# Mutating a nanobody against a Vibrio ABM domain-containing protein

The target is an ABM domain-containing protein from Vibrio: METVIETVQFRLTAGTTEQDAIAAAKQSQTFVKNLPGFLYRSLSHEATDDVWTDIIYWRSMDDAKQAGKQIKQAIEFQPLLSMIDCESFELKHHNLKMCSELEK

The starting nanobody, numbered sequentially along its chain: EVQLVESGGGLVQAGGSLRLFCAASGFTVEDVAMAWLRQAPGKRREWVALINPDLDILYAKSVKDRFTISRDNAKNTVSLQMNSLKPEDTAIYFCAKIVLTDGKLKKSWGQGTQVTVSS

In silico complex, binder last:
Amino acid sequence: METVIETVQFRLTAGTTEQDAIAAAKQSQTFVKNLPGFLYRSLSHEATDDVWTDIIYWRSMDDAKQAGKQIKQAIEFQPLLSMIDCESFELKHHNLKMCSELEK
Amino acid sequence: EVQLVESGGGLVQAGGSLRLFCAASGFTVEDVAMAWLRQAPGKRREWVALINPDLDILYAKSVKDRFTISRDNAKNTVSLQMNSLKPEDTAIYFCAKIVLTDGKLKKSWGQGTQVTVSS
């Protein structure tokens, strides 16, 4: 099994604050943390183009795809989805080829 | 042709109640997550209540215990019972469909219904 990286890039709808998006993402994490194959998640913001990137590590492609099916219906994700500009939304899956450990 | 039509808005005094209705066509409300959003003058559009096909429900903190979302599958409608209304609830209320399918996010909403809560 290869680890899969799910990347989601988006901009927020007009007037949505960074704090609103962070709170909504934390709420969605209460669901994601219990999904089979979940490994790690981070949410980041790039200031120049005002793009958010949500990165989730899954144990396998099957786990990522099954998670996607459950996320479609999950009420915990709806606050975050309501804040996303649909035209900017991009979701991709990548096969992990190399990963280093963070230094402490 | 997806259409959403909100109704039931109006002027009400603080402490009062209103019931909003959302008539949907072109899709079945039972099959998708549905939302009530609101937008006050000069403020962002924000979610207030959410319901999914399995009848899981979520409320924004500001309206919890005062608002109740429900779905009528036979009439293909979603409604919002709003009790103990406050002036800060004054907004245009939108009924929305939010769908994530095949890596694409799509949203639809109606024209909205105005709710005005006076002191």

All structures here are computed, so every effect on binding is a prediction and not a measurement.

Candidate 1. Mutating leucine 58 to methionine in the nanobody's CDR2 is expected to give a much weaker binder. Leu58 rests against the target's Pro79, in a helix. With methionine, the nanobody cannot be placed reliably on the target, so there are no trustworthy new contacts to explain the drop. The starting nanobody remains the parent sequence, on which the next candidate is built.

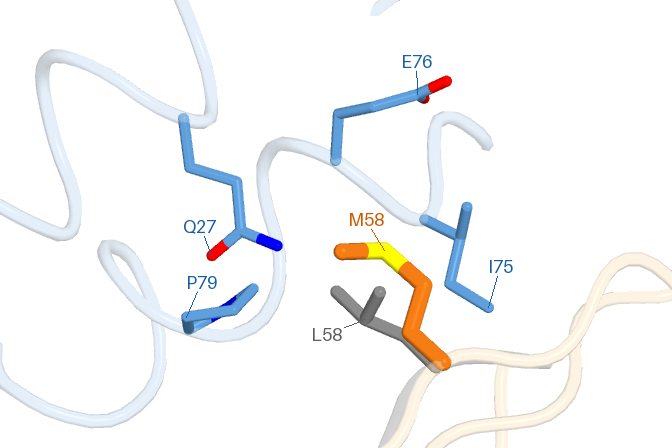
Leucine 58 to methionine, with the old side chain in gray, the new one in orange, and target residues Gln27, Ile75, Glu76 and Pro79 in blue. In every panel, a dashed line is a polar contact in that particular model; the discussion ignores those that don't recur across predictions.

Candidate 2. This candidate changes alanine 33 to valine in CDR1 and is expected to be a stronger binder. Alanine touches only the target's Gln78, while valine also reaches Gln73. Backbone hydrogen bonds appear too, from the nanobody's Asp31 to target Gln73 and from its Ile98 to target Gln78. Valine's extra methyl groups probably fill a small space between the glutamines. Val33 joins the parent sequence.

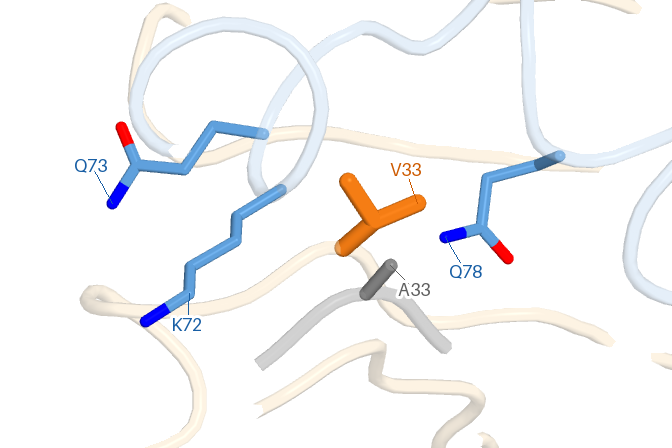
Alanine 33 to valine, beside target residues Lys72, Gln73 and Gln78.

Candidate 3. With threonine 101 to glutamate and lysine 106 to tryptophan, both in CDR3, a stronger binder is expected. Thr101 only grazes the target's Lys72, whereas the negatively charged glutamate forms a salt bridge with it. Position 106 hardly meets target Cys86 before or after. The nanobody's Leu100 gains contact with target Lys72 and Leu81, though its Ile98 loses the hydrogen bond to Gln78 and its Lys107 stops packing against target Ser82. The salt bridge is a plausible cause, but neither mutation is tested alone. Both carry forward.

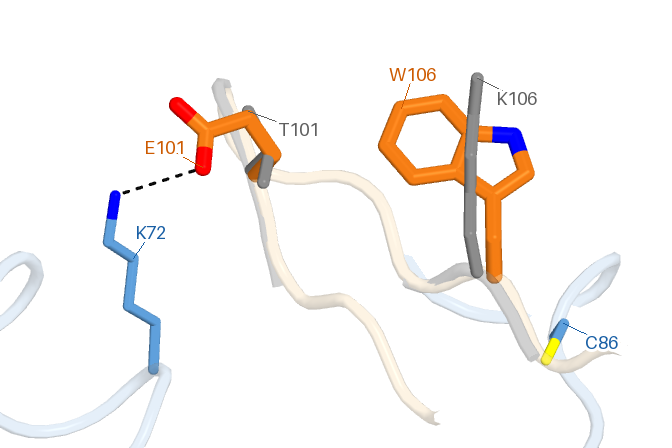
Threonine 101 to glutamate and lysine 106 to tryptophan, with target residues Lys72 and Cys86.

Candidate 4. Changing asparagine 52 to glutamate in CDR2 is expected to make the nanobody a much weaker binder. Asn52 hydrogen-bonds to the backbone of target Gln73, and the mutant yields no dependable model of the complex. Glutamate is longer, charged and unable to donate a hydrogen bond, any of which might suit this spot poorly. The parent sequence keeps Asn52.

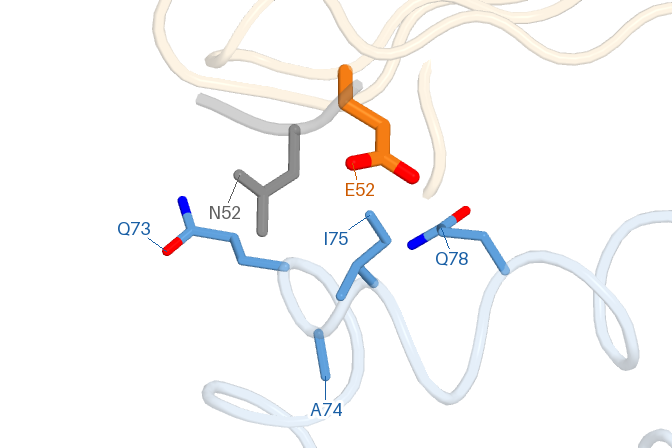
Asparagine 52 to glutamate, near target residues Gln73, Ala74, Ile75 and Gln78.

Candidate 5. Two CDR2 mutations, leucine 50 to phenylalanine and isoleucine 57 to glutamate, give what is expected to be a stronger binder. Phenylalanine keeps leucine's contacts with target Ile75, Gln78 and Pro79 and adds Ser82, suggesting that the broad ring covers this helical surface more fully. Position 57 only brushes Ile75 in either form. Elsewhere, the nanobody's Asn52 gains packing against Ile75 and its Lys107 against Ser82, while its Arg44 leaves target Thr16. The pair enters the parent sequence, with their separate effects unresolved by this comparison.

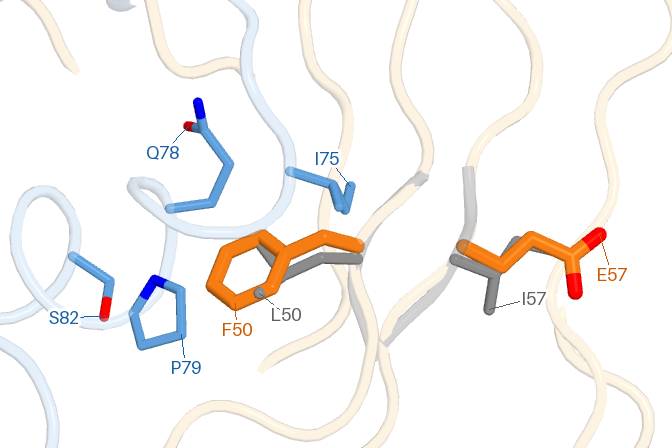
Leucine 50 to phenylalanine and isoleucine 57 to glutamate, with target residues Ile75, Gln78, Pro79 and Ser82.

Candidate 6. Reverting valine 33 to alanine is expected to produce a weaker binder. Alanine still touches target Gln78 but falls short of Gln73, and the nanobody's Leu100 loses contact with target Lys72. This mirrors candidate 2 and suggests that valine's extra bulk remains useful after the changes to the other loops. Val33 stays.

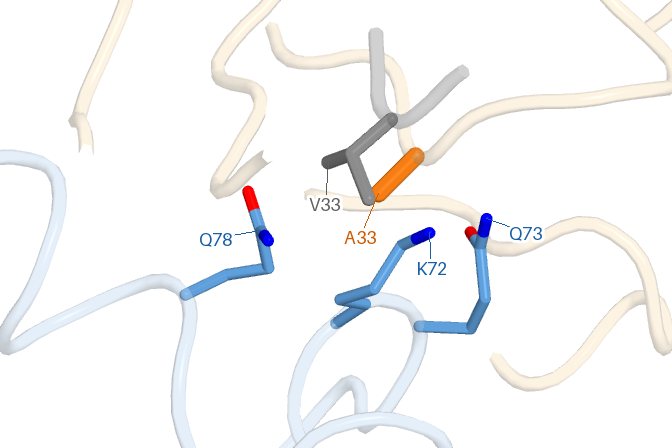
Valine 33 to alanine, beside target residues Lys72, Gln73 and Gln78.

Candidate 7. A nanobody carrying phenylalanine 50 to threonine in CDR2 and leucine 105 to phenylalanine in CDR3 is expected to be a much weaker binder. The small, polar threonine retains target Ile75 and Gln78 but gives up Pro79 and Ser82. Phe105 meets the same hydrophobic target residues as leucine, namely Leu81, Ile84, Cys86 and Phe89, and the nanobody's Ile98 picks up Leu81. Lost coverage at position 50 is a likely cause, although a poor fit at 105 cannot be excluded. Neither mutation is kept.

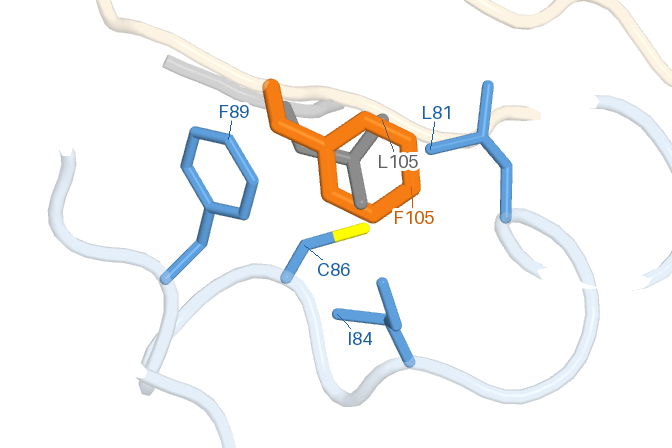
Leucine 105 to phenylalanine, among target residues Leu81, Ile84, Cys86 and Phe89.

Candidate 8. After mutating lysine 104 to arginine in CDR3, the nanobody is expected to bind about as well as before. Both side chains are long and positively charged, and both only skim the target's Phe89. A conservative swap at the rim of the interface probably has little to alter. The parent sequence is unchanged.

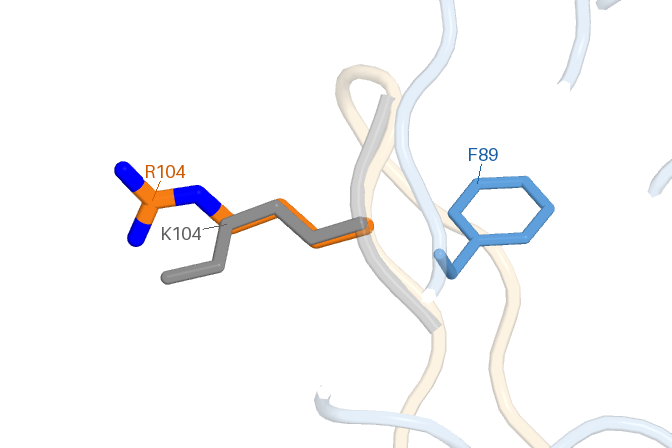
Lysine 104 to arginine, near target residue Phe89.

Candidate 9. Combining phenylalanine 50 to methionine with lysine 104 to leucine is expected to yield a weaker binder. Met50 lies against target Gln78 and Pro79 but misses Ile75 and Ser82, and the nanobody's Lys107 also loses its packing against Ser82. Leu104 has as little contact with target Phe89 as lysine does. A flexible chain may be an incomplete substitute for a flat ring, though the paired mutations leave the cause open. Both are dropped.

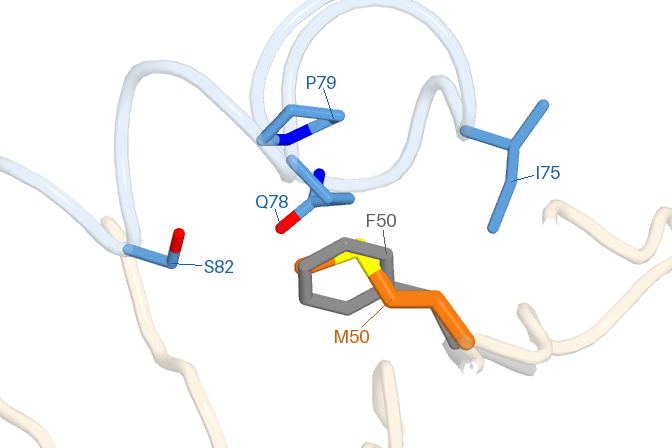
Phenylalanine 50 to methionine, with target residues Ile75, Gln78, Pro79 and Ser82.

Candidate 10. Here the mutation is valine 33 to tyrosine, and the result is expected to be a much weaker binder. Tyrosine keeps target Gln73 and Gln78, adds Ala74 and Ile75, and hydrogen-bonds to the target backbone from Gln73 through Ile75. However, the nanobody's Asp31 loses its hydrogen bond to Gln73, and its Pro53 no longer touches that residue. The large ring may win its contacts by crowding out its neighbors, so more contacts need not mean a better fit. The parent sequence retains valine.

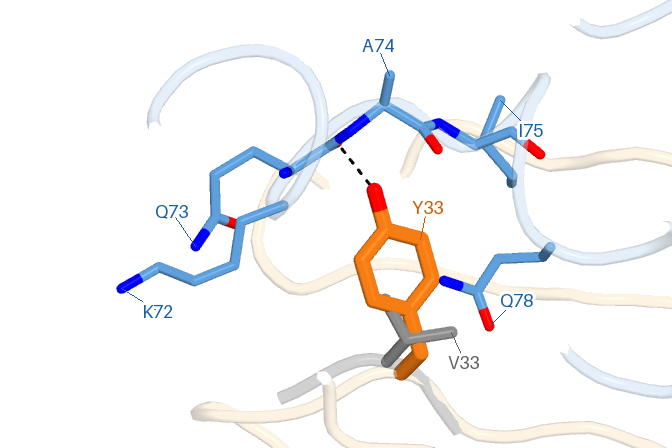
Valine 33 to tyrosine, beside target residues Lys72, Gln73, Ala74, Ile75 and Gln78.

Candidate 11. Phenylalanine 50 to leucine, together with glutamate 57 to threonine, is expected to make a much weaker binder. Leu50 does not reach target Ser82, while position 57 stays at the fringe of target Ile75. The nanobody also loses the hydrogen bond from its Asn52 to target Gln73, and the packing of its Asp56 and Leu100 against target Ile75 and Lys72, respectively. New contacts from its Arg44 and Ile98 apparently do not compensate. Neither mutation carries forward.

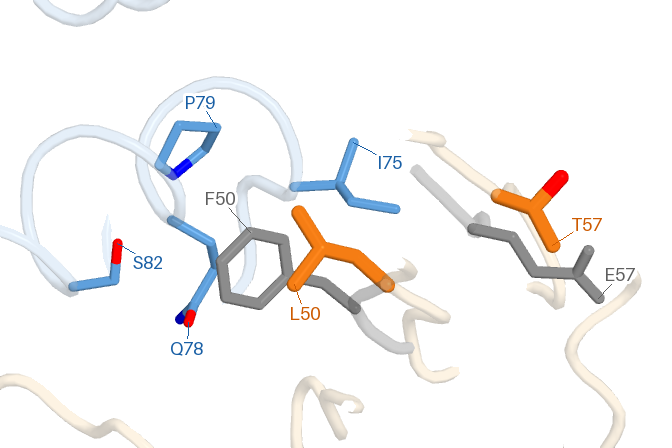
Phenylalanine 50 to leucine and glutamate 57 to threonine, with target residues Ile75, Gln78, Pro79 and Ser82.

Candidate 12. With phenylalanine 50 to leucine alone, the nanobody is expected to be a much weaker binder. Leucine holds on to target Ile75, Gln78 and Pro79 but loses Ser82, and the nanobody's Leu100 parts from target Lys72. Because Glu57 is untouched, this comparison isolates position 50. Being hydrophobic seems insufficient here, and the ring's reach and shape probably matter. Phe50 remains.

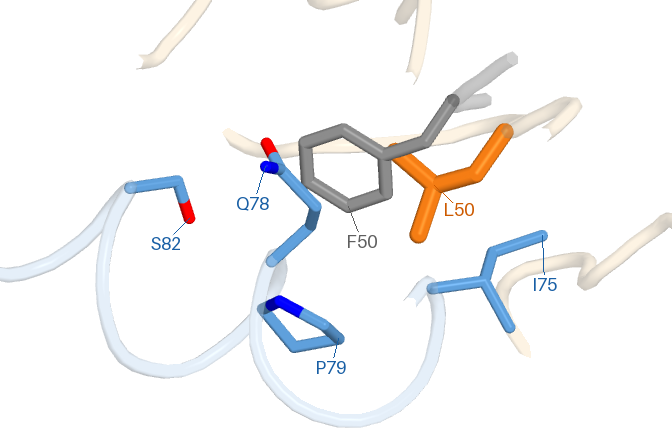
Phenylalanine 50 to leucine, beside target residues Ile75, Gln78, Pro79 and Ser82.

Candidate 13. Leucine 58 to methionine, now made in the current parent sequence, is expected to give a binder of similar strength. Methionine preserves leucine's contacts with target Ile75 and Pro79 and extends to Gln27 and Glu76, while the nanobody's Asn52 slips off Ile75. The same mutation fares far worse in candidate 1, so its effect appears to depend on the surrounding sequence, perhaps because a better anchored interface tolerates more. With no clear gain, Leu58 stays.

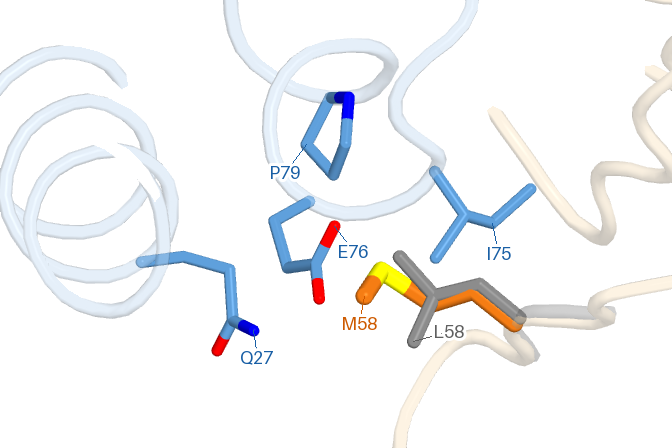
Leucine 58 to methionine, near target residues Gln27, Ile75, Glu76 and Pro79.

Candidate 14. Switching isoleucine 98 to asparagine in CDR3 is expected to leave a much weaker binder. Isoleucine sits against target Ser82, whereas asparagine makes only glancing contact with Gln78. The losses spread to other nanobody residues: Phe50 leaves target Ser82, Asn52 leaves target Ile75, and Glu101 loses its salt bridge with target Lys72. The hydrophobic isoleucine may help hold the binding loops in position, a job that a polar amide would do poorly. The parent sequence keeps Ile98.

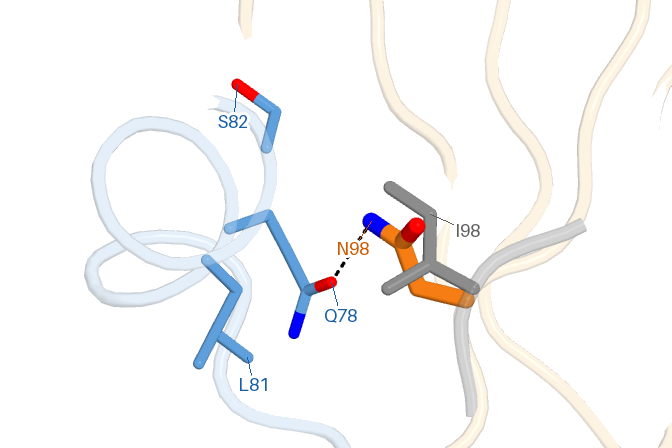
Isoleucine 98 to asparagine, with target residues Gln78, Leu81 and Ser82.

Candidate 15. This candidate pairs leucine 58 to alanine with leucine 105 to valine and is expected to be a much weaker binder. Ala58 keeps target Ile75 but loses Pro79, and Val105 keeps target Cys86 and Phe89 but loses Leu81 and Ile84. The nanobody's Asn52 also comes away from Ile75. Both shorter side chains probably leave hydrophobic surface uncovered, though their shares of the loss cannot be separated. Both leucines stay.

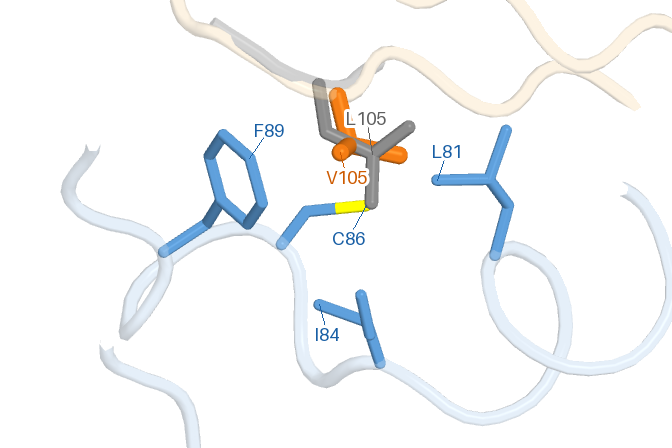
Leucine 105 to valine, among target residues Leu81, Ile84, Cys86 and Phe89.

Candidate 16. When valine 33 to leucine is combined with proline 53 to serine in CDR2, a much weaker binder is expected. Leu33 adds target Ile75 to valine's contacts, and Ser53 replaces proline's packing against target Gln73 with a hydrogen bond. Meanwhile, the nanobody's Phe50, Asn52 and Leu100 lose target Ser82, Ile75 and Lys72, respectively. Extra bulk at 33, the loss of proline's rigidity, or both could unsettle the loops. The parent sequence takes neither mutation.

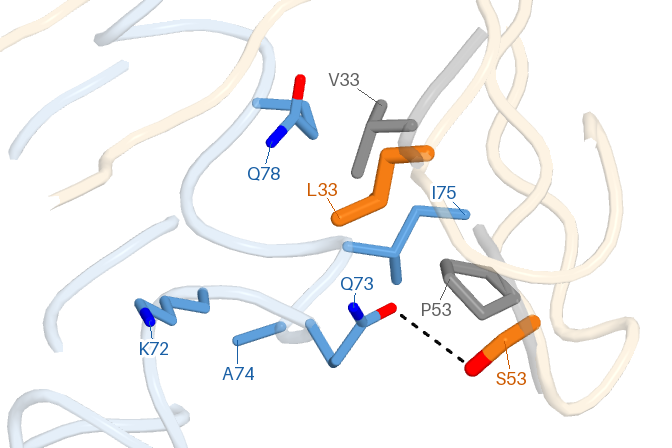
Valine 33 to leucine and proline 53 to serine, with target residues Lys72, Gln73, Ala74, Ile75 and Gln78.

Candidate 17. Mutating valine 33 to glutamine and asparagine 52 to methionine is expected to give a much weaker binder. Gln33 hydrogen-bonds to target Gln78 and the backbone of Lys72. Met52 lies against target Gln73 and Gln78 but lacks asparagine's hydrogen bond to the backbone. The whole nanobody shifts: its framework Arg44 trades target Gly15 and Asp20 for a salt bridge with Asp85, and its Trp47 leaves target Pro79. The original pair may help set the docking position, and it is retained.

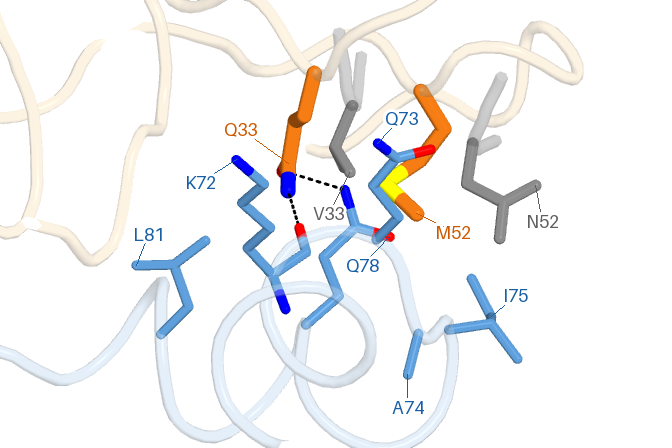
Valine 33 to glutamine and asparagine 52 to methionine, with target residues including Lys72, Gln73, Ile75 and Gln78.

The best design overall is candidate 5: EVQLVESGGGLVQAGGSLRLFCAASGFTVEDVVMAWLRQAPGKRREWVAFINPDLDELYAKSVKDRFTISRDNAKNTVSLQMNSLKPEDTAIYFCAKIVLEDGKLWKSWGQGTQVTVSS

It differs from the start by Val33, Phe50, Glu57, Glu101 and Trp106. It is expected to be a much stronger binder than the starting nanobody, and its interface is modeled with confidence.

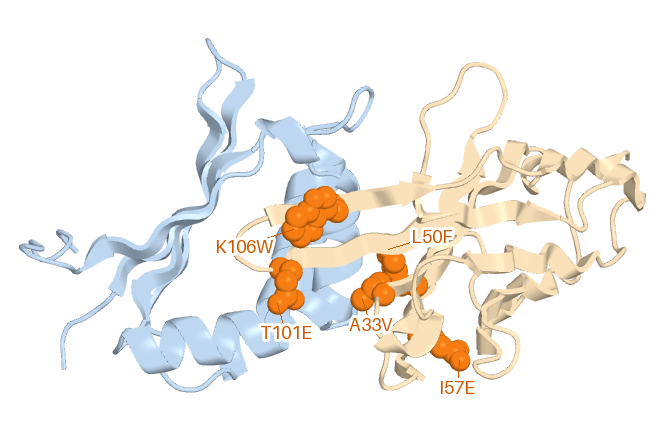
The whole final complex, with the target in pale blue, the nanobody in pale orange, and side chains that differ from the start as orange spheres.

Against this target, the predictions favor well-fitted hydrophobic side chains along the surface from Ile75 to Phe89. The nanobody does best with phenylalanine at 50, spanning target Ile75, Gln78, Pro79 and Ser82, and with compact valine at 33, touching target Gln73 and Gln78. Isoleucine is favored over asparagine at 98. Leucine at 105 covers the target's Leu81, Ile84, Cys86 and Phe89, although its replacements are tested only alongside other mutations. Leucine is the safer choice at 58, where it joins the nanobody's Trp47 on target Pro79.

Around that core, the favored design places polar anchors. Its Asn52 hydrogen-bonds to the backbone of target Gln73, and its Lys107 to the backbone of target Leu81, Ser82 and Ile84. Its Glu101 and Arg44 pair with the opposite charges of target Lys72 and Asp20. Arg44, Trp47 and Lys107 are never mutated, so their value is inferred from contacts alone, while positions 57, 104 and 106 have little direct contact.

The predictions argue against giving up the ring at 50, placing alanine or a much bulkier residue at 33, introducing glutamate at 52 or asparagine at 98, and shortening 58 and 105 together. They also caution against side chains that gain contacts of their own while their neighbors lose theirs.